Side-chain swaps in a minibinder against an Imm10 family immunity protein

The target was an Imm10 family immunity protein from Prosthecobacter sp.

Target sequence: MKSDFTVSCVSVDEIEDEKGIAVWLADADPVEVDYLTFQRALEPDEQSVRLGLNRVYAERNDQGFSGYGGIESVSLFRDHLEVHFNGKGSKFMGGLSTMKVSFELDAAAFQKLREGLAVCFDGLGKYHDGADF

Starting binder sequence: MLIIIEVDNMRVVFNPDLPAGPLKRVPAKLADKLKKKVAELEGYVFEVKSVENPNVVYVRVELK

Predicted structure:
């Protein structure tokens, strides 16, 4: 499976009823072939924390390549995103250790992605904003 | 075990073993057909609209 793709659509939605966030990077809208999503419960209950479900969920193209707690780091640049998977993440991503998605986003879409990732990875020390200064 | 639901020519794939199940983004025009398919399995579709993209919805499937 080729891991890298070009993003043309970014969605960032805060899910108030579920107290969560979904960041969605896709190659098309509304019918996509390639996508990457990060999702997180922003106010997880104690049981969810004990099960490790307060970690970032990542999915590449379908839920057969998905899981929690598999992200070593995510680095955002103005024209691409780099993702590094830890050992657990590499296993559920079909053996990938890294991937890159590239984009030409306008300023508003880029800022939306930037803020969405900051919320999704808040407090985990895994998100690096390489576009700042 | 993955659950595969076919709506028109689209396969929507869910992993029911994921607690607090992750959301799947689907075309909004397929939402009603997806709900009908899930109802045939005696399940329920939890749906959240995207604020900024009316062409998609986020869904989670819950089966009995």
């Amino acid at each position: 499976m080729k891991s890298d793709f070009t993003v043309s659509c970014v969605s960032v939605d805060e899910i108030e009823d579920e107290k969560g966030i979904a960041v969605w990077l896709a190659d098309a809208d509304p019918v996509e072939v390639d996508y990457l999503t990060f999702q997180r419960a922003l106010e997880p209950d104690e049981q969810s924390v004990r099960l490790g479900l307060n970690r970032v969920y990542a999915e590449r193209n379908d839920q057969g390549f998905s899981g929690y707690g598999g992200i070593e780091s995510v680095s955002l640049f103005r024209d691409h995103l780099e993702v590094h998977f830890n050992g657990k993440g590499s296993k559920f991503m079909g053996g990938l250790s890294t991937m890159k998605v590239s984009f030409e986003l306008d300023a508003a879409a880029f800022q939306k992605l930037r803020e969405g990732l900051a919320v999704c990875f808040d407090g985990l020390g895994k998100y690096h904003d390489g576009a700042d200064f | 075990m993955l659950i595969i639901i076919e709506v028109d020519n689209m396969r929507v794939v869910f992993n029911p073993d994921l607690p607090a199940g992750p959301l799947k983004r689907v075309p909004a025009k397929l939402a009603d057909k997806l709900k009908k398919k899930v109802a045939e399995l005696e399940g329920y579709v939890f749906e959240v609209k995207s604020v900024e993209n009316p062409n998609v919805v986020y869904v989670r499937v819950e089966l009995k």

All structures and their effects on binding were predicted by computation, and none was measured.

Trial 1. The starting binder served as the first template, the best design so far, and received R60→A. Its strand residue R60 had formed a salt bridge with target E18. The variant was predicted to engage the target about as strongly as the template did, and was not kept. A60 made no lasting contact, suggesting that the salt bridge added little.

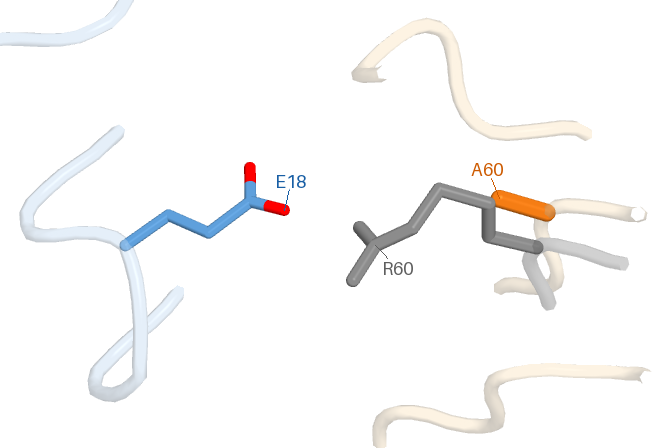
Binder swap R60→A beside target E18, with the old side chain in gray, the new one in orange and target residues in blue. In every panel, a dashed line is a polar contact in that particular model; a bond that most other predictions lack is treated as absent in the text.

Trial 2. R25→H replaced a binder strand arginine that hydrogen-bonded to target S11 and the A28 backbone, lay against W24 and paired with E32. The swap appeared inconsequential for predicted binding, and the template stood. H25 retained only the W24 packing. Among other shifts, binder K49 reached target I15 and D17, which may have offset the lost polar contacts.

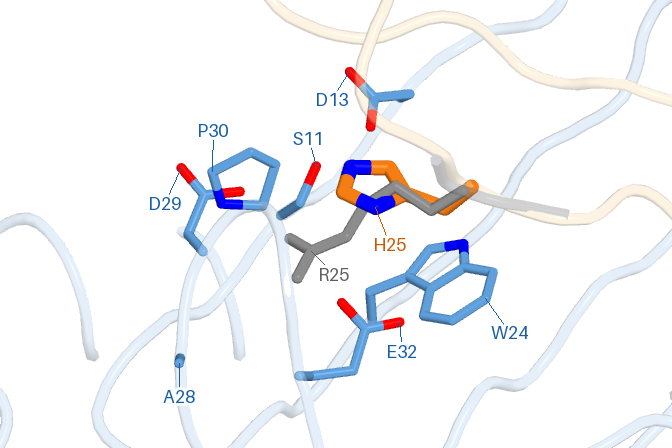
Binder swap R25→H among target residues including S11, W24, A28 and E32.

Trial 3. F46→L, S50→D and E52→L were combined. Binder strand residue F46 had grazed target D17 and E18, while in the following loop S50 hydrogen-bonded to target D13 and E52 paired with target K112. For this binder, the set was computed to be roughly binding-neutral and was dropped. None of the new residues held a target contact, so the old interactions seemed dispensable.

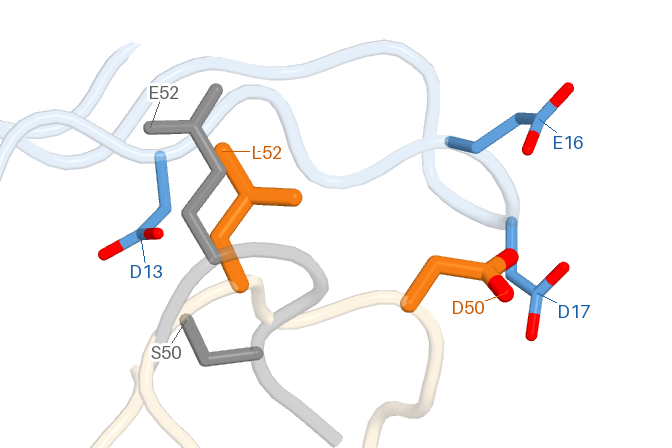
Binder swaps S50→D and E52→L near target D13, E16 and D17, with the old binder overlaid on the new pose.

Trial 4. Y58→K and R60→K altered the binder's last strand. Y58 had hydrogen-bonded to target D13 and rested against D13 and W24, and R60 had paired with target E18. The variant was predicted to engage the target far less strongly than the template did, and was discarded. It could not be placed reliably on the target. Since R60 had tolerated alanine, loss of the tyrosine's ring and hydroxyl was the likelier cause.

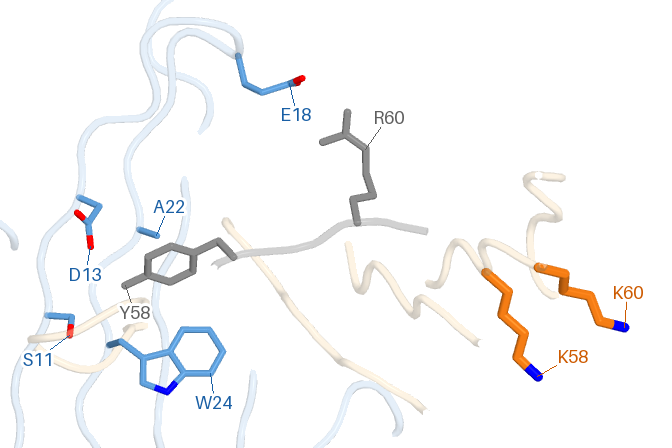
Binder swaps Y58→K and R60→K, overlaid on the earlier pose near target D13, E18 and W24.

Trial 5. L18→Y changed a binder loop leucine that leaned on target Y57. The swap appeared to matter little for modelled binding and was not retained. Y18 still met Y57, extended to target S66 and Y68, and hydrogen-bonded to the S66 backbone. The site evidently had room for a ring, although the added contacts brought no clear advantage.

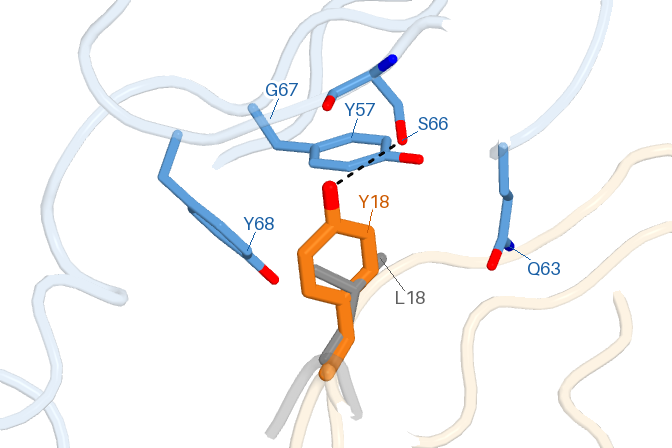
Binder swap L18→Y near target Y57, S66 and Y68.

Trial 6. L18→F was paired with Y58→Q. Binder L18 had touched target Y57, and binder Y58 had engaged target D13 and W24. The pair was predicted to hinder binding severely, leaving the template in place. No dependable complex emerged. Position 18 had already accepted an aromatic residue, so suspicion again fell on position 58, where glutamine could offer hydrogen bonds but no broad, flat packing surface.

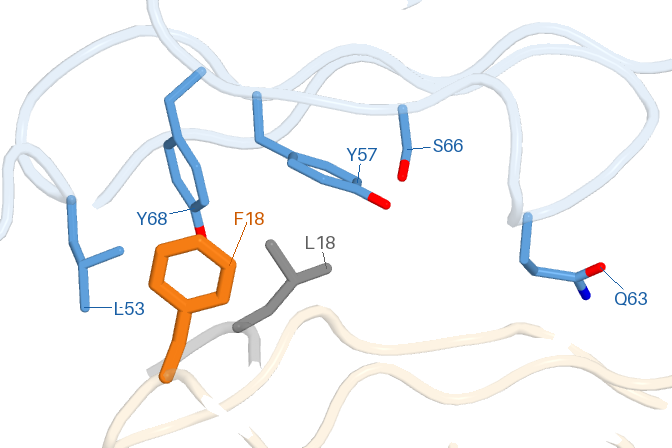
Binder swap L18→F near target L53, Y57, S66 and Y68.

Trial 7. V51→D replaced a binder loop valine whose backbone hydrogen-bonded to target D13. In the prediction, the variant engaged the target about as strongly as the template, which was retained. D51 lost that bond and set its negative charge close to D13. New salt bridges, from binder K24 to target E59 and binder K49 to target D17, may have compensated.

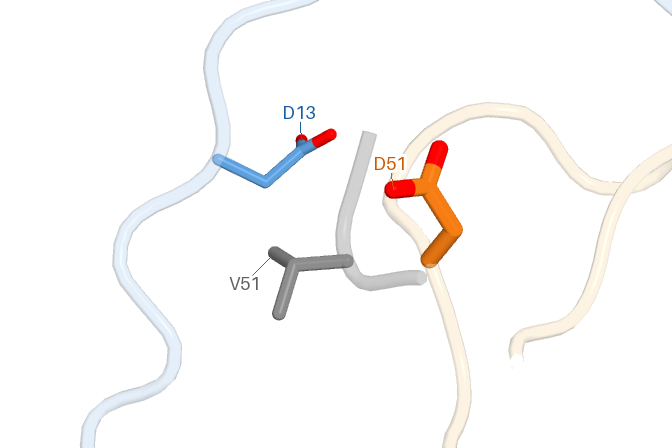
Binder swap V51→D beside target D13, with the old binder overlaid on the new pose.

Trial 8. V45→E changed a binder strand residue that had no persistent target contact. The swap appeared highly beneficial to predicted binding, and the variant became the template. E45 made no such contact either, but the interface shifted. Binder M10 met target V31, binder K49 replaced V48 against target I15, and binder E47 approached the like-charged target E18. Binder R25 and V56 released target E32 and P30, respectively. The glutamate may have favored a different seating of the binder, but these contacts did not explain the size of the gain.

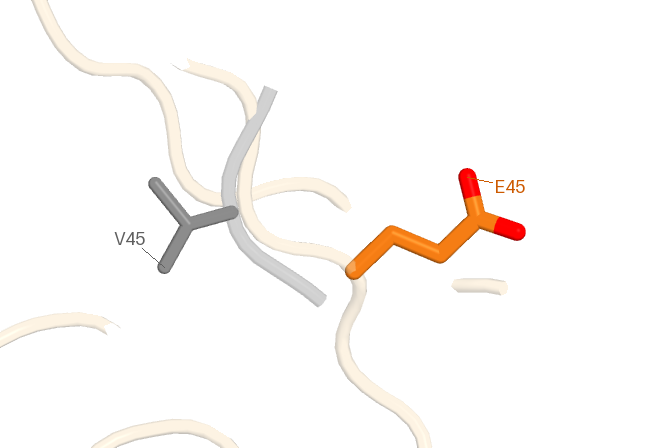
Binder swap V45→E, with the old binder overlaid on the new pose and no target residue close enough to draw.

Trial 9. K24→Q and N53→D were made together. In the new template, binder strand residue K24 formed a salt bridge with target E32 and a hydrogen bond with Y35, while binder loop residue N53 had no steady partner. The pair was computed to hinder binding and was set aside. Q24 hydrogen-bonded to target Y35 and E59 and touched Q63, D53 remained unengaged, and binder M10 left target V31. Removing a positive charge and adding a negative one probably suited this acidic surface poorly, though neither swap was tested alone.

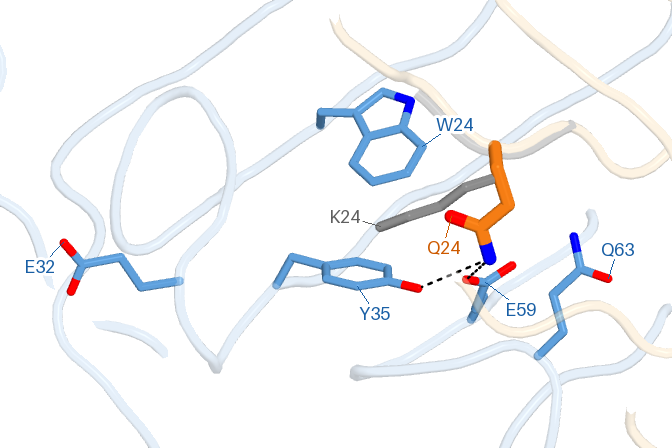
Binder swap K24→Q near target E32, Y35, E59 and Q63.

Trial 10. The binder received M10→I, P27→I and S50→R. Its strand residues M10 and P27 had rested on target V31 and P30, respectively, and its S50 had shared a backbone-to-backbone hydrogen bond with target E16. The variant was predicted to engage the target much less strongly than the template did, and was rejected. Its placement was too uncertain for contacts to be read. Branched isoleucines may have fitted the target's P30–V31 loop badly, or arginine may have disturbed the backbone pairing.

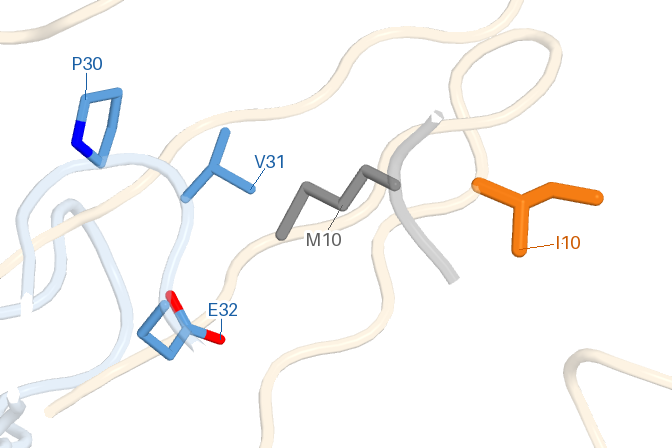
Binder swap M10→I, overlaid on the earlier pose near target P30, V31 and E32.

Trial 11. A20→V, R25→Y and K49→R were combined. Binder loop residue A20 had brushed target L53 and Y68. Binder R25 now paired with target D13 and D29, hydrogen-bonded to S11 and lay on W24, while binder strand residue K49 lay along target I15 and E18, forming a salt bridge with the latter. The set appeared very detrimental to computed binding and was dropped. No credible pose was found. Loss of R25's charge was a plausible cause, although histidine had been tolerated there in the earlier template and the other swaps could have contributed.

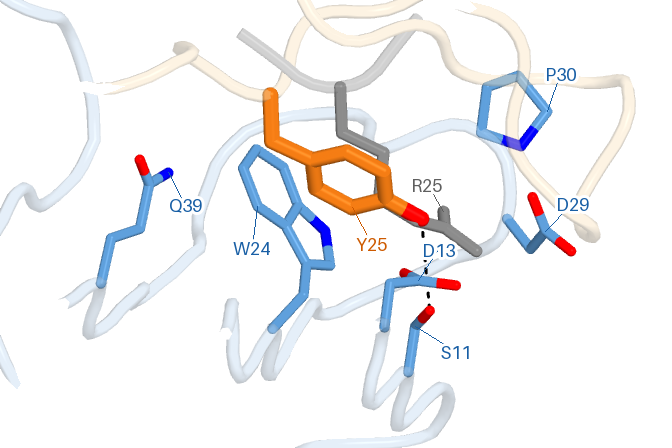
Binder swap R25→Y near target S11, D13, W24 and D29.

Trial 12. V12→A, in a binder strand, accompanied L34→I, in its helix. Neither original residue had a steady hold on the target. For this binder, the pair was predicted to help binding, and both swaps entered the template. A12 and I34 also lacked target contacts. A change in the binder's own packing was a possible explanation, but neither swap could be credited separately.

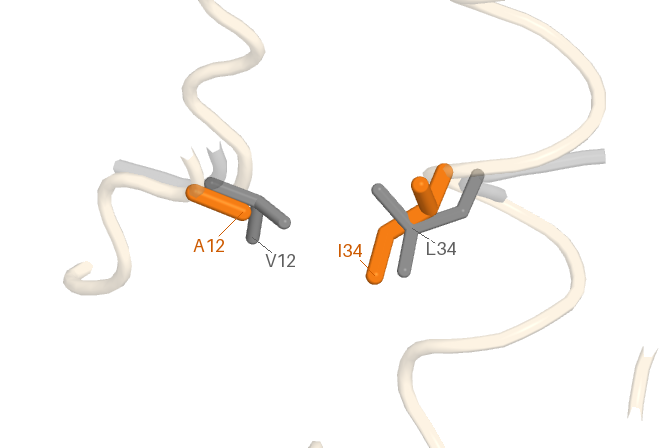
Binder swaps V12→A and L34→I, with no target residue close enough to draw.

Trial 13. M10→L was paired with G21→P. Binder M10 had lain against target V31, whereas binder loop residue G21 had no regular contact. The variant was modelled as engaging the target less strongly than the template did, and was not kept. Neither L10 nor P21 held a target contact. Proline may have strained a loop that relied on glycine's flexibility, though this could not be separated from the lost V31 packing.

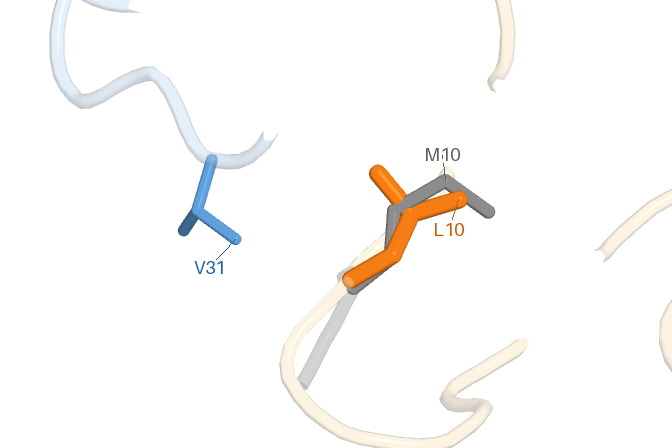
Binder swap M10→L beside target V31.

Trial 14. V13→L, F14→H and S50→H were introduced. In the binder's second strand, V13 had pressed on target D62 and F14 had skimmed target Q63. Binder S50 had touched target E16 and paired with its backbone. The set appeared strongly detrimental to predicted binding and was discarded. The complex was too uncertain to interpret. Leucine and histidine might have unsettled the strand, or a bulky residue at position 50 might have crowded E16.

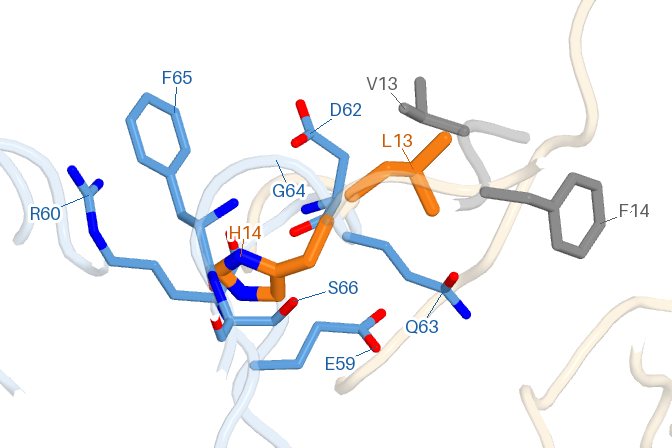
Binder swaps F14→H and V13→L, overlaid on the earlier pose near target D62, Q63 and G64.

Trial 15. The binder received A20→P, Y58→T and L63→R. Its A20 had contacted target L53, its Y58 had hydrogen-bonded to target D13 while covering D13, I15 and A22, and its strand residue L63 had no stable target partner. The combination was computed to hinder binding greatly, so the template stood. No trustworthy pose resulted. Threonine's short reach fitted the earlier losses involving Y58, although a stiffened loop or the new charge at position 63 could also have mattered.

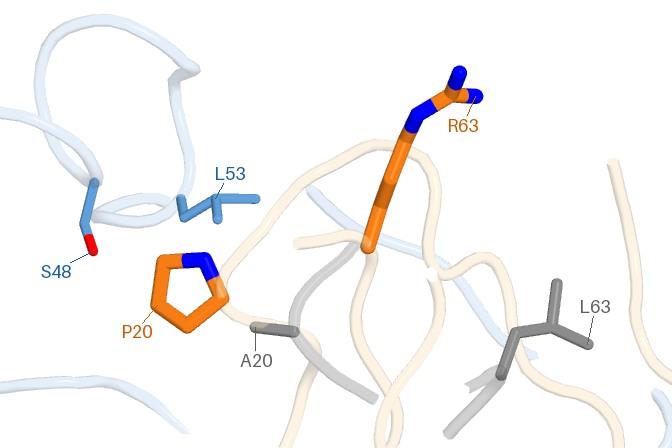
Binder swaps A20→P and L63→R with target S48 and L53.

Trial 16. E52→K reversed the charge of a binder loop residue that had no lasting contact in this template. The variant was predicted to engage the target about as strongly as the template did, and was not adopted. K52 only grazed target E16, while binder P22 gained target Y68 and binder A20 lost target L53. The lysine probably met the acidic surface too loosely to make a clear difference.

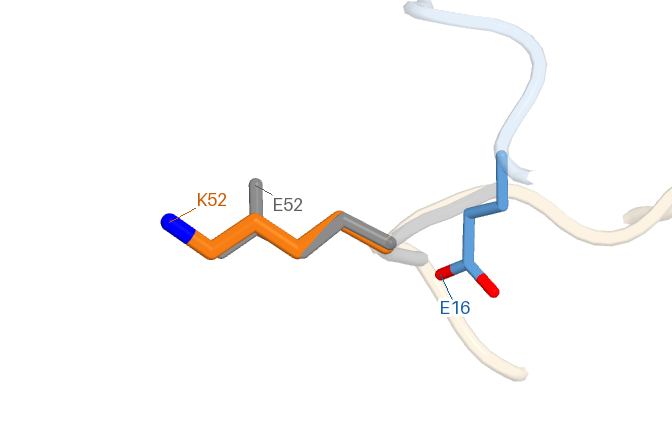
Binder swap E52→K beside target E16.

Trial 17. F14→D, P22→L and Y58→R were combined. Binder F14 had lightly touched target Q63, and binder loop residue P22 had sat against target Y57 and Q63, its backbone hydrogen-bonding to Q63. Binder Y58 had engaged target D13, I15 and A22. The set appeared severely detrimental to modelled binding and was rejected. The variant had no reliable placement. Arginine might have complemented D13, but removing the tyrosine, phenylalanine and proline rings together probably cost too much packing and local structure.

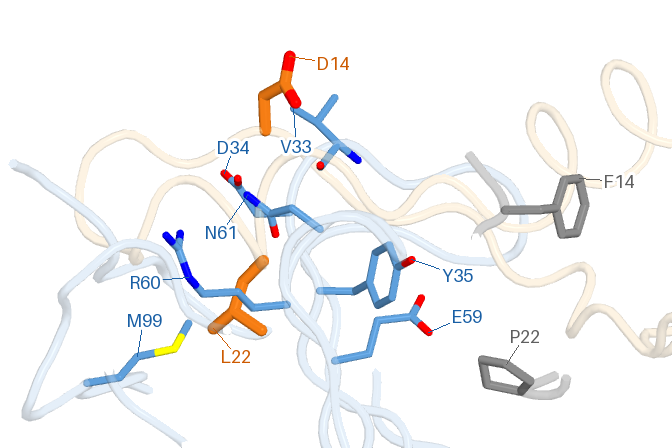
Binder swaps P22→L and F14→D, overlaid on the earlier pose with target residues including D34, Y35 and E59.

Trial 18. I3→V and A20→G each shortened a binder side chain. I3, in the first strand, had no steady target contact, and A20 had rested on target L53. For this binder, the pair was predicted to be essentially binding-neutral, and the template was unchanged. V3 remained unengaged and G20 only brushed L53, suggesting that the alanine methyl group contributed little.

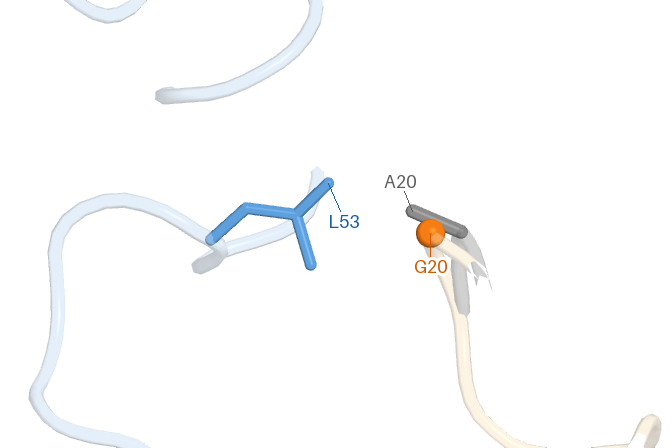
Binder swap A20→G beside target L53.

Trial 19. I3→V, M10→L and E52→K were brought together. Of these binder residues, only M10 had held a target contact, against V31. The variant was predicted to engage the target more strongly than the template did, and replaced it. V3 still had no contact, while L10 and K52 just reached target V31 and E16, respectively. Such faint contacts did not explain the gain, which may have combined small changes in internal packing and charge. The result also made G21→P the likelier source of the loss in trial 13.

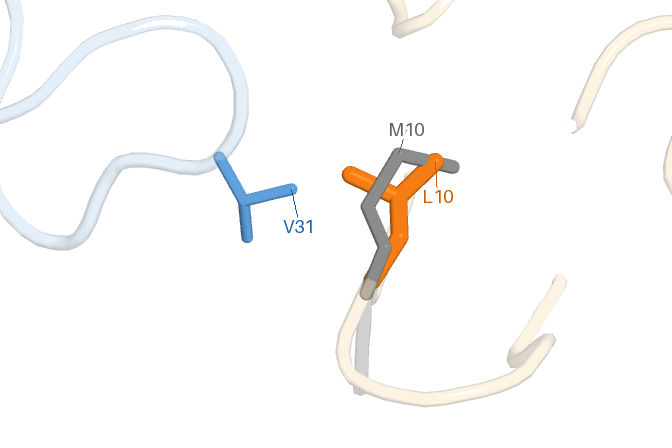
Binder swap M10→L with target V31.

The best design overall came from trial 19 and carried I3→V, M10→L, V12→A, L34→I, V45→E and E52→K. Its predicted binding was far better than that of the starting binder, and its interface was modelled with confidence.

Final binder sequence: MLVIIEVDNLRAVFNPDLPAGPLKRVPAKLADKIKKKVAELEGYEFEVKSVKNPNVVYVRVELK

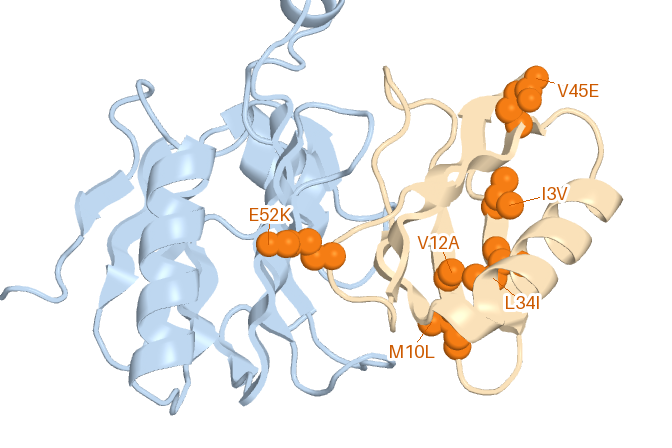
The whole final complex, with the target in pale blue, the binder in pale orange and side chains that differ from the start as orange spheres.

The predictions favored a binder that met this acidic target with positive charges, close packing and backbone hydrogen bonds. Tyrosine at binder position 58 supplied a hydrogen bond to target D13 and packing over I15 and A22. Every variant lacking it fared far worse, although each carried other swaps. Basic residues suited binder positions 24, facing target E32, 25, facing target D13, D29 and W24, and 49, facing target I15 and E18. Support for these also came from combined swaps, and in the starting design the charges of R25 and R60 were each dispensable.

The favored designs also kept nonpolar binder residues V13, F14 and P22 around target D62, Q63 and Y57, and binder P27 against target P30 and V31. They retained a flexible G21 and a small S50, whose backbone paired with target E16. The predictions argued against replacing binder Y58, and more tentatively against proline at 21, bulk at 50 or loss of charge at 24. Extra contacts from position 18 brought no clear benefit. The computed gains came instead from swaps outside the interface or at its edge, most clearly V45→E, with the central contact residues left in place.